# Designing a minibinder against the NikR C-terminal domain

The target is the transcription factor NikR nickel binding C-terminal domain-containing protein, from Bacillota.

Target sequence: MEKEKRKENRIAVIGIVINNREECSKRVNDILSDYGDMIVGRMGVPYKEKGISVISIIVDGSNDEIGALTGKLGNINGVKAKVALTN

Starting binder, the first baseline: EEEEEEEEEGGIDLIELAKAARKPFKELAKEIPKDVRKELKKRAKKALKNAKFESKLGVLFKAEALAHLAFAIGGADDEEEVEELLELIRRAAQ

A model of the two together, with the target as the first chain:
């Protein structure tokens, strides 16, 4: 149960699946670079034979920042992004 | 008593992460071929075996382990597999 917390930052995990790697990887990397200050960890695995990439990042940011990042990623056709919050 | 402090001191609660990731990452797992999901589970188990949760240098191992764990939980076939992964997390947190 999420408790109302007054602190601005939260720890979340954002999962990213890129289904059209050739076209989408640059956009995804540009967005991640823009939010680099809040990324505290990441794992990425390219599967070139399958045409996909799988990325997870751990972020420390506000609800607004986490939502903005996830939304920008999810707006890319061929990219799915989901967020899980830890606290 | 000491373990309760660990959970309350604001460290990353790996059990809470695994539970929170289950639903959203299950949706992501639908986009991932089964052999890729198997590899992600293998990486997560290896990362948890090697994780150290004792120092500031261990923060990167925690972050990497958490990243692998989320996809492993989302790709779990049933609740029994989720519980096995949770138990690995508990051992790694010891």
């Amino acid at each position: 149960m999420e408790k109302e917390k007054r602190k601005e930052n939260r720890i979340a995990v954002i999962g990213i699946v890129i289904n059209n790697r050739e076209e989408c990887s640059k956009r995804v990397n540009d967005i991640l670079s823009d939010y680099g200050d809040m990324i505290v960890g990441r794992m990425g695995v390219p599967y070139k034979e399958k045409g996909i990439s799988v990325i997870s990042i751990i972020v420390d940011g506000s609800n607004d920042e986490i939502g903005a990042l996830t939304g920008k990623l999810g707006n890319i056709n061929g990219v799915k992004a989901k967020v899980a919050l830890t606290n | 008593e000491e373990e309760e402090e660990e959970e309350e001191e604001g460290g990353i609660d790996l059990i809470e992460l695994a539970k929170a990731a289950r639903k959203p990452f299950k949706e992501l797992a639908k986009e991932i071929p089964k052999d890729v999901r198997k590899e992600l589970k293998k990486r997560a188990k290896k990362a948890l075996k090697n994780a150290k949760f004792e120092s500031k240098l261990g923060v990167l191992f925690k972050a990497e382990a958490l990243a692998h764990l989320a996809f492993a939980i989302g790709g779990a076939d049933d609740e029994e597999e989720v519980e096995e992964l949770l138990e690995l997390i508990r051992r790694a947190a010891q």

The structures and the verdicts on binding here are all computed predictions; none has been measured.

## 1. Leu17Tyr and Phe71Leu

Are Leu17Tyr and Phe71Leu, made together, harmful or helpful to the complex with the target? Harmful, and by a large predicted margin, so the baseline stays. On helix 1, Tyr17 still touches the target's Val13 and Thr86, as Leu17 does. On helix 3, Phe71 lies against the target's Gly15, Val17, Val54 and Ser56, while Leu71 keeps only Val54. The smaller, non-aromatic side chain probably covers too little of this surface, though the pairing leaves each mutation's share open.

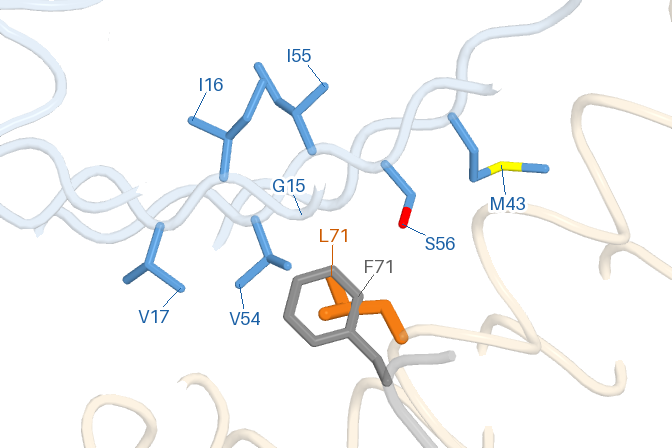
Close-up of Phe71Leu, with the old side chain in gray, the new one in orange and target residues, including Gly15, Val17, Val54 and Ser56, in blue. Here and below, any dashes link polar atoms that lie close in one sampled model; the description keeps to bonds found in a majority of the models.

## 2. Ala20Gln, Leu28Met and Arg43Pro

Had the binder carried Ala20Gln, Leu28Met and Arg43Pro, would it have held onto the target more firmly? No, far less firmly, by prediction, and the baseline is unchanged. The model finds no reliable placement for this candidate, so there are no new contacts to compare. In the baseline, Leu28 on helix 1 covers the target's Gly15, Val17, Lys80, Ala81 and Lys82, Arg43 on helix 2 rests on Val45, and Ala20 on helix 1 only grazes Ala84 and Leu85. Proline fits poorly inside a helix, so Arg43Pro is a plausible culprit, but nothing isolates it.

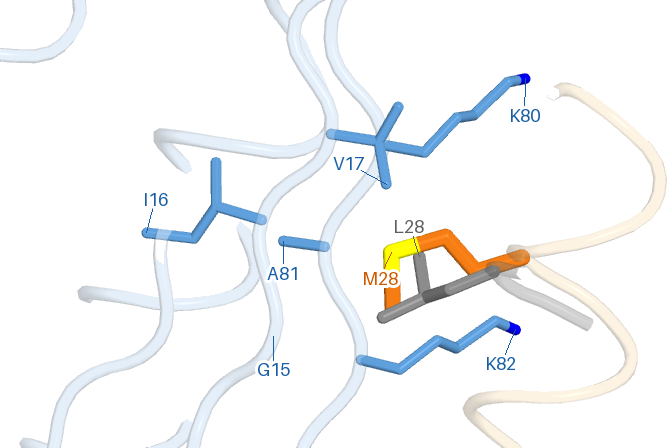
Close-up of Leu28Met, with the target's Gly15, Val17, Lys80, Ala81 and Lys82 among the residues drawn.

## 3. Phe25Tyr and Asp35Glu

What happens to affinity for the target when Phe25Tyr and Asp35Glu are introduced into the binder? Predicted affinity holds steady, and the baseline is kept. Phe25, on helix 1, sits on the target's Val13 and Gly15. Tyr25 keeps both, adds Ile14, and hydrogen-bonds to Ser56 and to the backbone of Ile14 and Gly15. On helix 2, Glu35 has the same charge as Asp35 and preserves the salt bridge with the target's Lys50. Why the extra hydrogen bonds bring no predicted gain is not clear from the contacts.

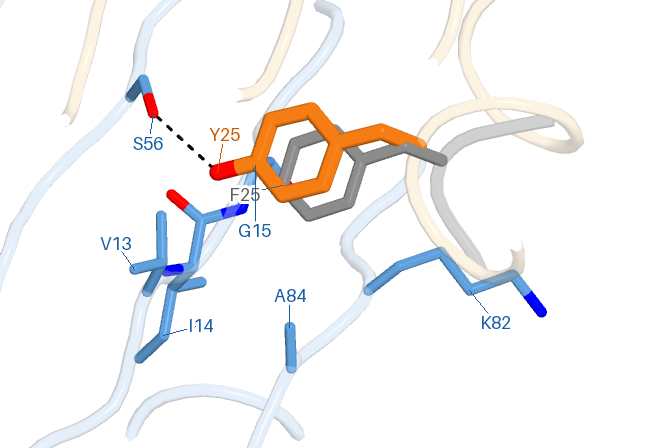
Close-up of Phe25Tyr, with the target's Val13, Ile14, Gly15 and Ser56 among the residues drawn.

## 4. Pro33Trp and Leu66Phe

So if I introduce Pro33Trp and Leu66Phe, does binding go down? Yes, the predicted drop is large, and the baseline stands. Pro33, in the loop between helices 1 and 2, touches the target's Ile52, and Leu66, on helix 3, touches Ile58. With both mutations in place, the model no longer settles on a trustworthy arrangement. Each new side chain is bulkier than the old one, so crowding is a reasonable suspicion, but the two cannot be told apart.

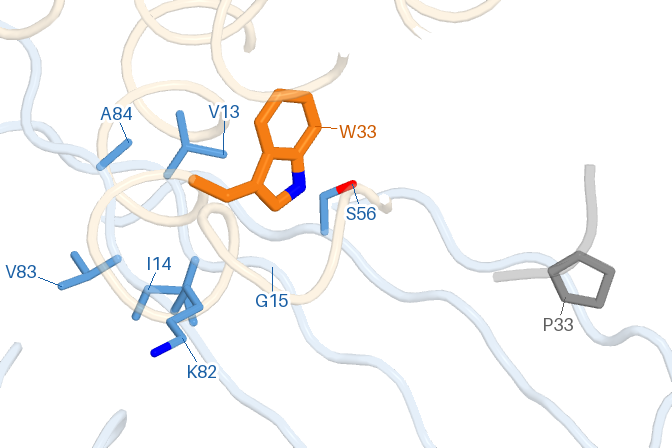
Close-up of Pro33Trp, with the variant laid onto the earlier design's pose and the target's Val13, Gly15, Ser56 and Val83 among the residues drawn.

## 5. Glu27Asp and Phe71Ala

Would Glu27Asp and Phe71Ala likely compromise the hold of the binder on the target? Yes, severely, according to the prediction, and the baseline does not move. Residue 27, on helix 1, makes only slight contact with the target's Lys82 whether it is glutamate or aspartate. At position 71, the phenylalanine's contacts with the target's Gly15, Val17 and Val54 vanish, leaving alanine a faint touch on Ser56. Alanine is probably too small to fill this space, which agrees with the leucine result, although here too a second mutation is present.

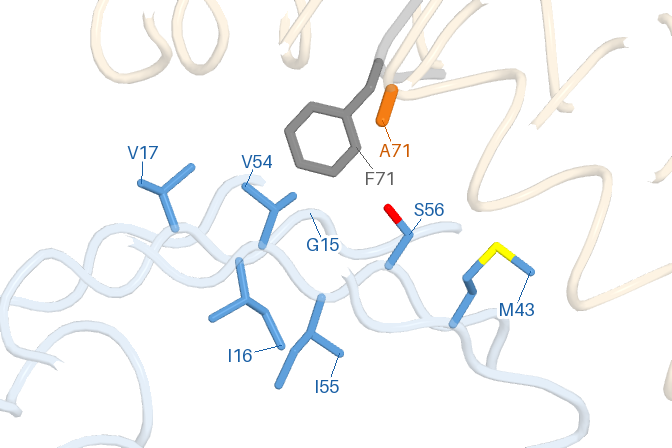
Close-up of Phe71Ala, with the target's Gly15, Val17, Val54 and Ser56 among the residues drawn.

## 6. Glu39Asp and Phe71Trp

Do Glu39Asp and Phe71Trp make the binder–target association less stable? No, the association is predicted to become more stable, and this candidate becomes the new baseline. Trp71 keeps all four target contacts of Phe71, adds Ile16, Met43 and Ile55, and hydrogen-bonds to Ser56. On helix 2, Glu39 only rests against the target's Tyr47, whereas Asp39 also hydrogen-bonds to it. The larger aromatic side chain likely covers more of the target, but the pair shares the credit.

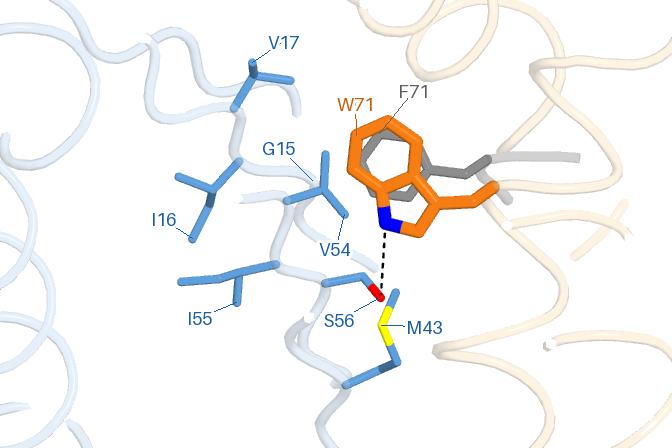
Close-up of Phe71Trp, with the target's Gly15, Ile16, Val17, Met43, Val54, Ile55 and Ser56 drawn.

## 7. Ala20Met and Leu40Phe

Are Ala20Met and Leu40Phe harmful or helpful to the complex with the target? Harmful, with a clear predicted loss, so the baseline keeps Ala20 and Leu40. On helix 2, Leu40 touches the target's Val54, and Phe40 adds Val45 and Tyr47. Met20, on helix 1, still only skims the target's Ala84 and Leu85. Elsewhere on that helix, Pro24 loses Val83 and Ala84, and Leu17 trades Ile11 for Val13. The contacts do not settle why the candidate loses; gains at position 40 evidently do not make up for whatever goes wrong.

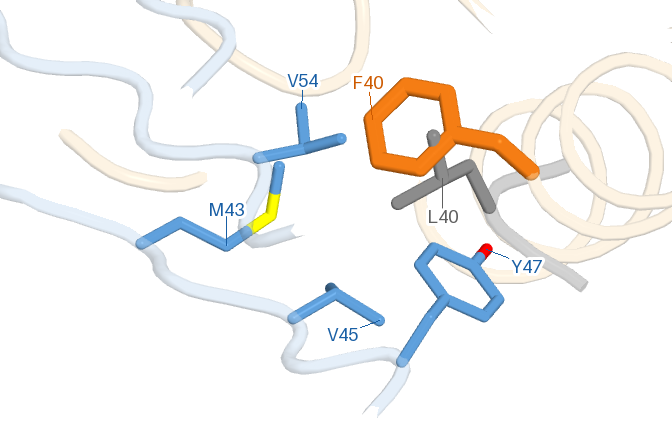
Close-up of Leu40Phe, with the target's Met43, Val45, Tyr47 and Val54 drawn.

## 8. Ala63Val and Ala67Leu

Had the binder carried Ala63Val and Ala67Leu, would it have held onto the target more firmly? No, about as firmly as before, by prediction, and the baseline remains. Both positions are on helix 3. Val63 touches the target's Val40 and Ile58, just as Ala63 does. Leu67 reaches much further than Ala67, from Arg42 and Ile58 to Gly41, Met43, Ser56 and Ile57 as well, and its backbone keeps a hydrogen bond to Ser56. Meanwhile Phe25 loses Ser56 and Trp71 loses Met43, which may offset the gain.

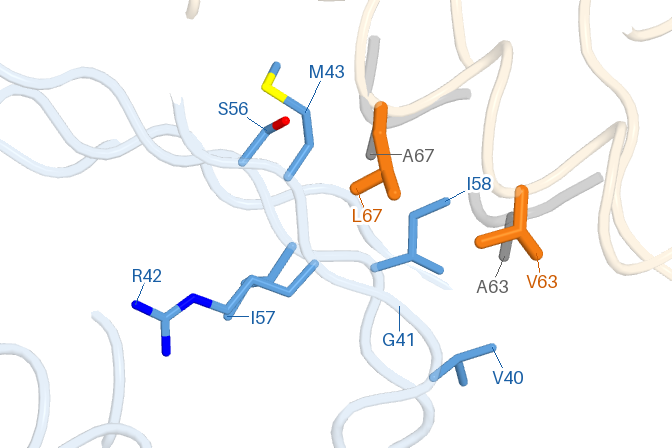
Close-up of Ala67Leu and Ala63Val, with the target's Val40, Gly41, Arg42, Met43, Ser56, Ile57 and Ile58 drawn.

## 9. Glu16Lys and Asp35Tyr

What happens to affinity for the target when Glu16Lys and Asp35Tyr are introduced into the binder? Predicted affinity falls steeply, and the baseline is retained. Asp35 pairs its negative charge with the target's Lys50; Tyr35 touches Lys50 and Tyr47 but has no charge to offer. Lys16, on helix 1, loses Glu16's contact with the target's Thr86. Glu31's salt bridge with the target's Lys80 disappears too. Lost charge pairing probably contributes, but the two mutations cannot be separated.

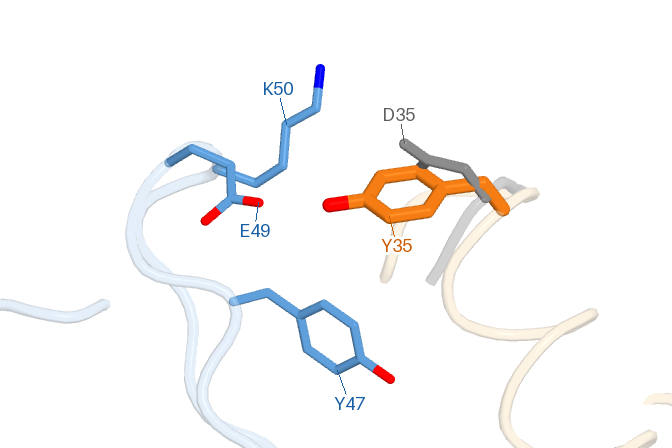
Close-up of Asp35Tyr, with the target's Tyr47, Glu49 and Lys50 drawn.

## 10. Leu17Gln and Asp39Leu

So if I introduce Leu17Gln and Asp39Leu, does binding go down? Yes, it drops clearly in the prediction, and the baseline holds its place. Leu17 touches the target's Ile11 and Thr86, while Gln17 keeps only Thr86. Leu39 gives up both the hydrogen bond and the packing that Asp39 has with the target's Tyr47, leaving a slight touch on Val45. The salt bridge from Asp35 to the target's Lys50 is also lost. Polarity seems mismatched at both sites: a polar side chain near Ile11, and a greasy one where a hydrogen bond had been.

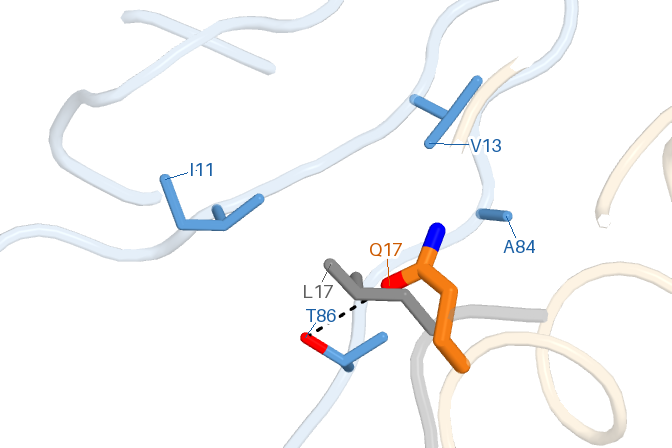
Close-up of Leu17Gln, with the target's Ile11, Val13, Ala84 and Thr86 drawn.

## 11. Glu16Asp, Leu17Val and Arg43Glu

Would Glu16Asp, Leu17Val and Arg43Glu likely compromise the hold of the binder on the target? Yes, the prediction is plainly worse, and the baseline is not replaced. Asp16 no longer reaches the target's Thr86, Val17 keeps Thr86 but loses Ile11, and Glu43 drops Arg43's contact with Val45. The side chains at 16 and 17 are shorter than those they replace, which may explain their lost reach. How much each of the three mutations costs remains unknown.

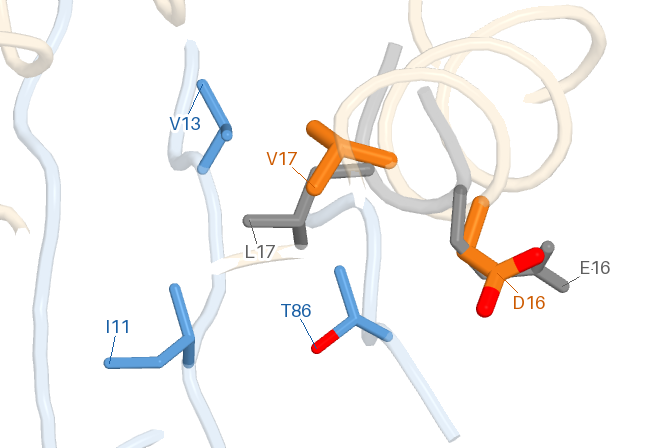
Close-up of Leu17Val and Glu16Asp, with the target's Ile11, Val13 and Thr86 drawn.

## 12. Ala20Leu, Asp39Ile and Leu40Ile

Do Ala20Leu, Asp39Ile and Leu40Ile make the binder–target association less stable? Yes, much less stable, by prediction, and the baseline carries on unchanged. Ile39 still lies against the target's Tyr47 but, with no polar group in its side chain, gives up the hydrogen bond. Ile40 keeps Val54, and Leu20 merely brushes Ala84, Leu85 and Thr86, as Ala20 does. These modest changes do not account for so large a predicted drop.

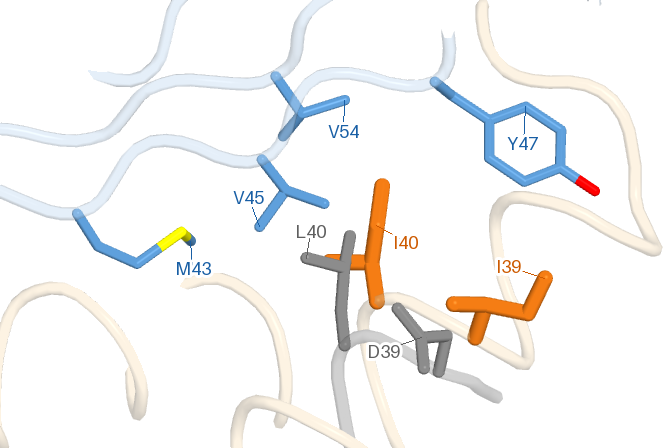
Close-up of Leu40Ile and Asp39Ile, with the target's Met43, Val45, Tyr47 and Val54 drawn.

## 13. Asp13Pro, Ala67Leu and Ile89Leu

Are Asp13Pro, Ala67Leu and Ile89Leu harmful or helpful to the complex with the target? Helpful, with a clear predicted gain, and this candidate becomes the baseline. Asp13, in the loop before helix 1, has no lasting contact, but Pro13 rests on the target's Ile11. Leu67 again spreads over Gly41, Arg42, Met43, Ser56, Ile57 and Ile58. Residue 89, on helix 4, touches nothing on the target before or after. Swapping a charged residue for a nonpolar one beside Ile11 may help, but the gain belongs to the trio; Ala67Leu with Ala63Val had been neutral.

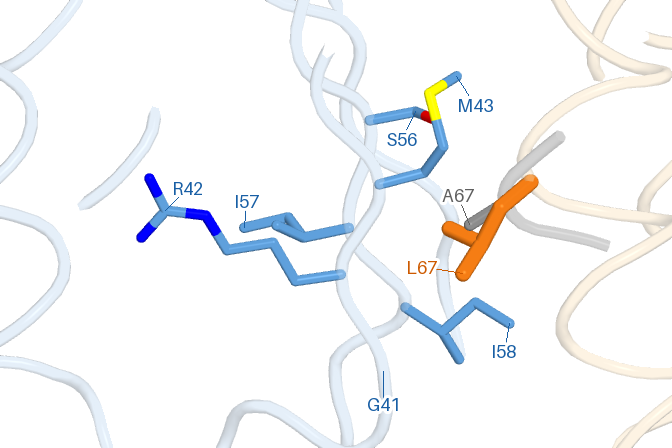
Close-up of Ala67Leu, with the target's Gly41, Arg42, Met43, Ser56, Ile57 and Ile58 drawn.

## 14. Ile32Trp and Val36Phe

Had the binder carried Ile32Trp and Val36Phe, would it have held onto the target more firmly? No, less firmly, by a clear predicted margin, and the baseline stays put. Trp32, in the loop after helix 1, keeps the target's Val17 and adds Val54. Phe36, on helix 2, keeps Tyr47, gains Val45 and Val54, and loses Lys50. Yet Glu31 loses its salt bridge with the target's Lys80, and Leu28 loses Ala81. The bulkier side chains may gain local contacts at the expense of helix 1.

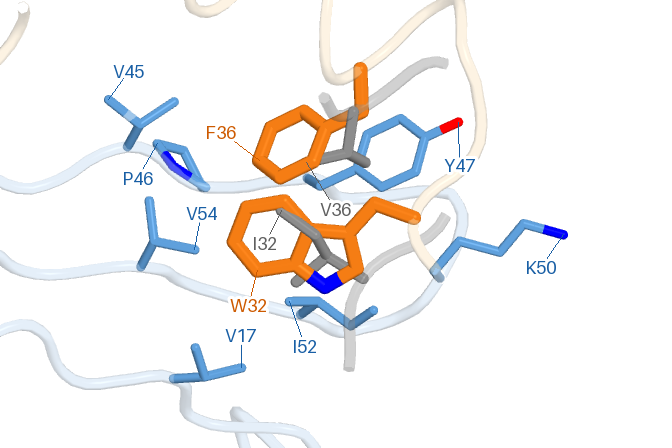
Close-up of Val36Phe and Ile32Trp, with the target's Val17, Val45, Tyr47, Lys50 and Val54 among the residues drawn.

## 15. Val36Ser and Ala63Trp

What happens to affinity for the target when Val36Ser and Ala63Trp are introduced into the binder? Predicted affinity holds steady, leaving the baseline as it is. Ser36 keeps the target's Tyr47 but loses Lys50, as might be expected of a smaller side chain. Trp63 turns Ala63's faint touch on Ile58 into firm contact with Val40 and Ile58. Pro13 loses Ile11, while Pro33 gains Lys50. Gains and losses may cancel, so neither mutation can be called neutral alone.

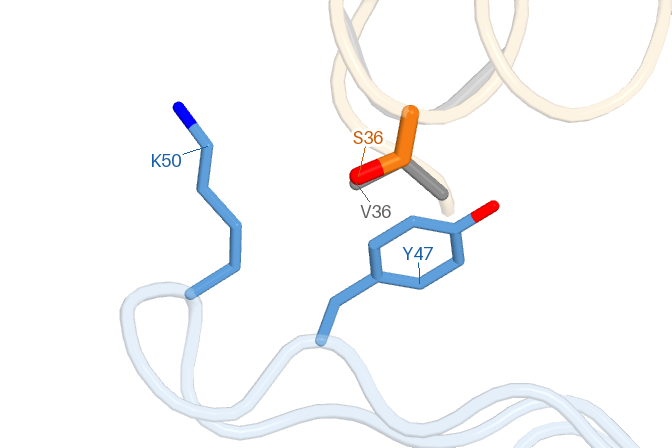
Close-up of Val36Ser, with the target's Tyr47 and Lys50 drawn.

## 16. Glu27Pro, Asp39Tyr and Leu67Gln

So if I introduce Glu27Pro, Asp39Tyr and Leu67Gln, does binding go down? Yes, the predicted fall is large, and the baseline survives. Gln67 hydrogen-bonds to Ser56 and, through its side chain, to the backbone of the target's Met43, but loses Gly41, Arg42 and Ile57. Tyr39 leaves the target's Tyr47 for Val45. Pro27 loses the slight contact with Lys82, and Asp35's salt bridge with Lys50 goes as well. A proline within helix 1 may disturb the helix, though the blame cannot be divided.

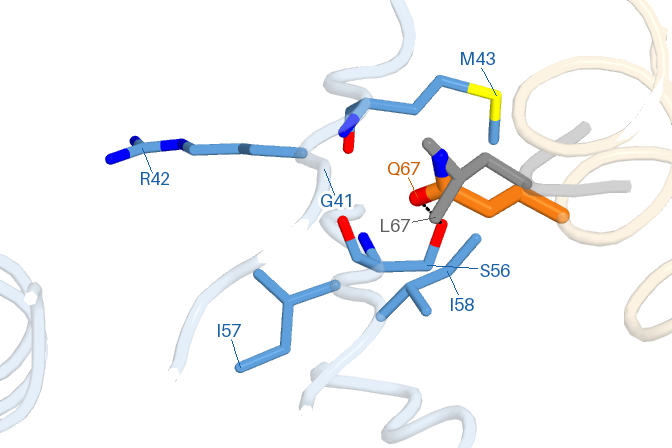
Close-up of Leu67Gln, with the target's Gly41, Arg42, Met43, Ser56, Ile57 and Ile58 drawn.

## 17. Pro13Ile and Glu31Ser

Would Pro13Ile and Glu31Ser likely compromise the hold of the binder on the target? Unlikely; the hold is predicted to stay about the same, and the baseline is kept. Ile13 touches the target's Ile11 just as Pro13 does, both being nonpolar. On helix 1, Ser31 still lies against Lys80 but, being uncharged, forms no salt bridge. Pro33 picks up Lys50, which may compensate.

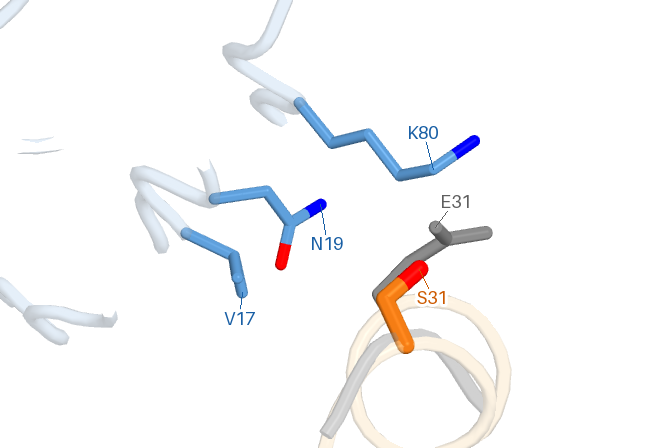
Close-up of Glu31Ser, with the target's Val17, Asn19 and Lys80 drawn.

## 18. Ile32His, Asp35Glu and Leu67Trp

Do Ile32His, Asp35Glu and Leu67Trp make the binder–target association less stable? Yes, far less stable, by prediction, and the baseline is not displaced. His32 leaves the target's Val17 for Ile52, perhaps because it is more polar than isoleucine. Glu35 keeps the salt bridge with Lys50. Trp67 gains a side-chain hydrogen bond to the backbone of Gly41 but no longer packs against Ser56 or Ile57. Asp35Glu also appears in a neutral candidate, so suspicion leans toward the other two.

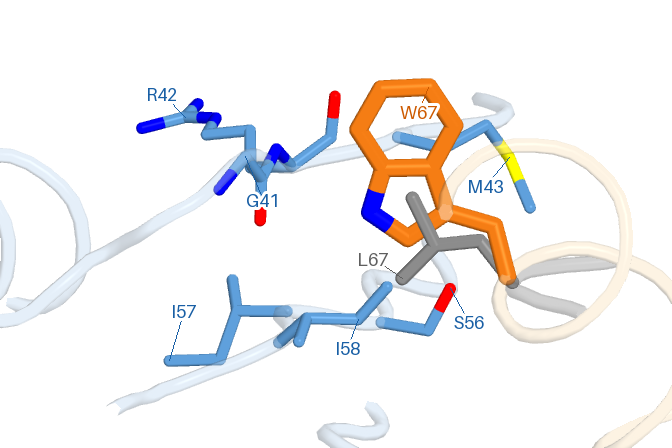
Close-up of Leu67Trp, with the target's Gly41, Arg42, Met43, Ser56, Ile57 and Ile58 drawn.

## What this target wants from a binder

The best design overall is the baseline set by Asp13Pro, Ala67Leu and Ile89Leu, which also carries Glu39Asp and Phe71Trp. It is predicted to bind far better than the starting design.

Final binder: EEEEEEEEEGGIPLIELAKAARKPFKELAKEIPKDVRKDLKKRAKKALKNAKFESKLGVLFKAEALLHLAWAIGGADDEEEVEELLELLRRAAQ

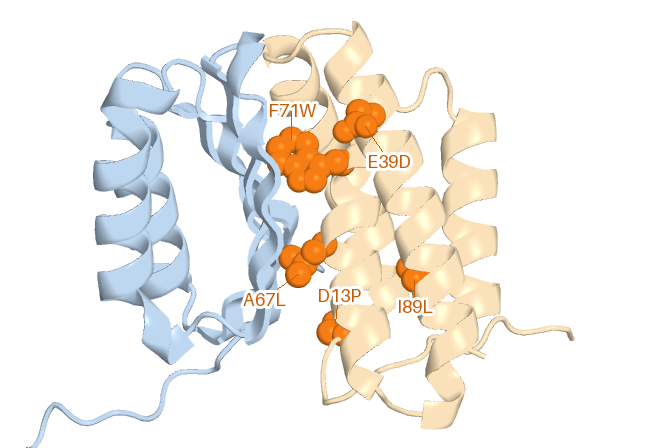
The whole final complex, with the target in pale blue, the binder in pale orange and the side chains that differ from the start as orange spheres.

The predictions favor a large aromatic side chain at position 71, over the target's Gly15, Val17, Val54 and Ser56: tryptophan does best, and leucine and alanine both appear in heavy losses. They favor leucine at 17, beside Ile11, Val13 and Thr86, since every candidate with tyrosine, glutamine or valine there loses. Leucine at 67 suits the stretch around Met43 and Ile58, while glutamine and tryptophan appear only in losing company. Position 25 accepts phenylalanine or tyrosine, and position 13 proline or isoleucine.

Near the target's Tyr47 and Lys50, acidic residues look best. Aspartate at 39 can hydrogen-bond to Tyr47, and aspartate or glutamate at 35 can pair with Lys50. The charge at 31, facing Lys80, seems less essential.

What to avoid is less certain, because mutations always come in groups. Proline inside a helix, at 27 or 43, appears only in large predicted losses, as does added bulk at 33 and 66. Replacing Ala20 with anything larger, or Leu40 with phenylalanine or isoleucine, has also never paid off. More contacts alone do not guarantee a better prediction.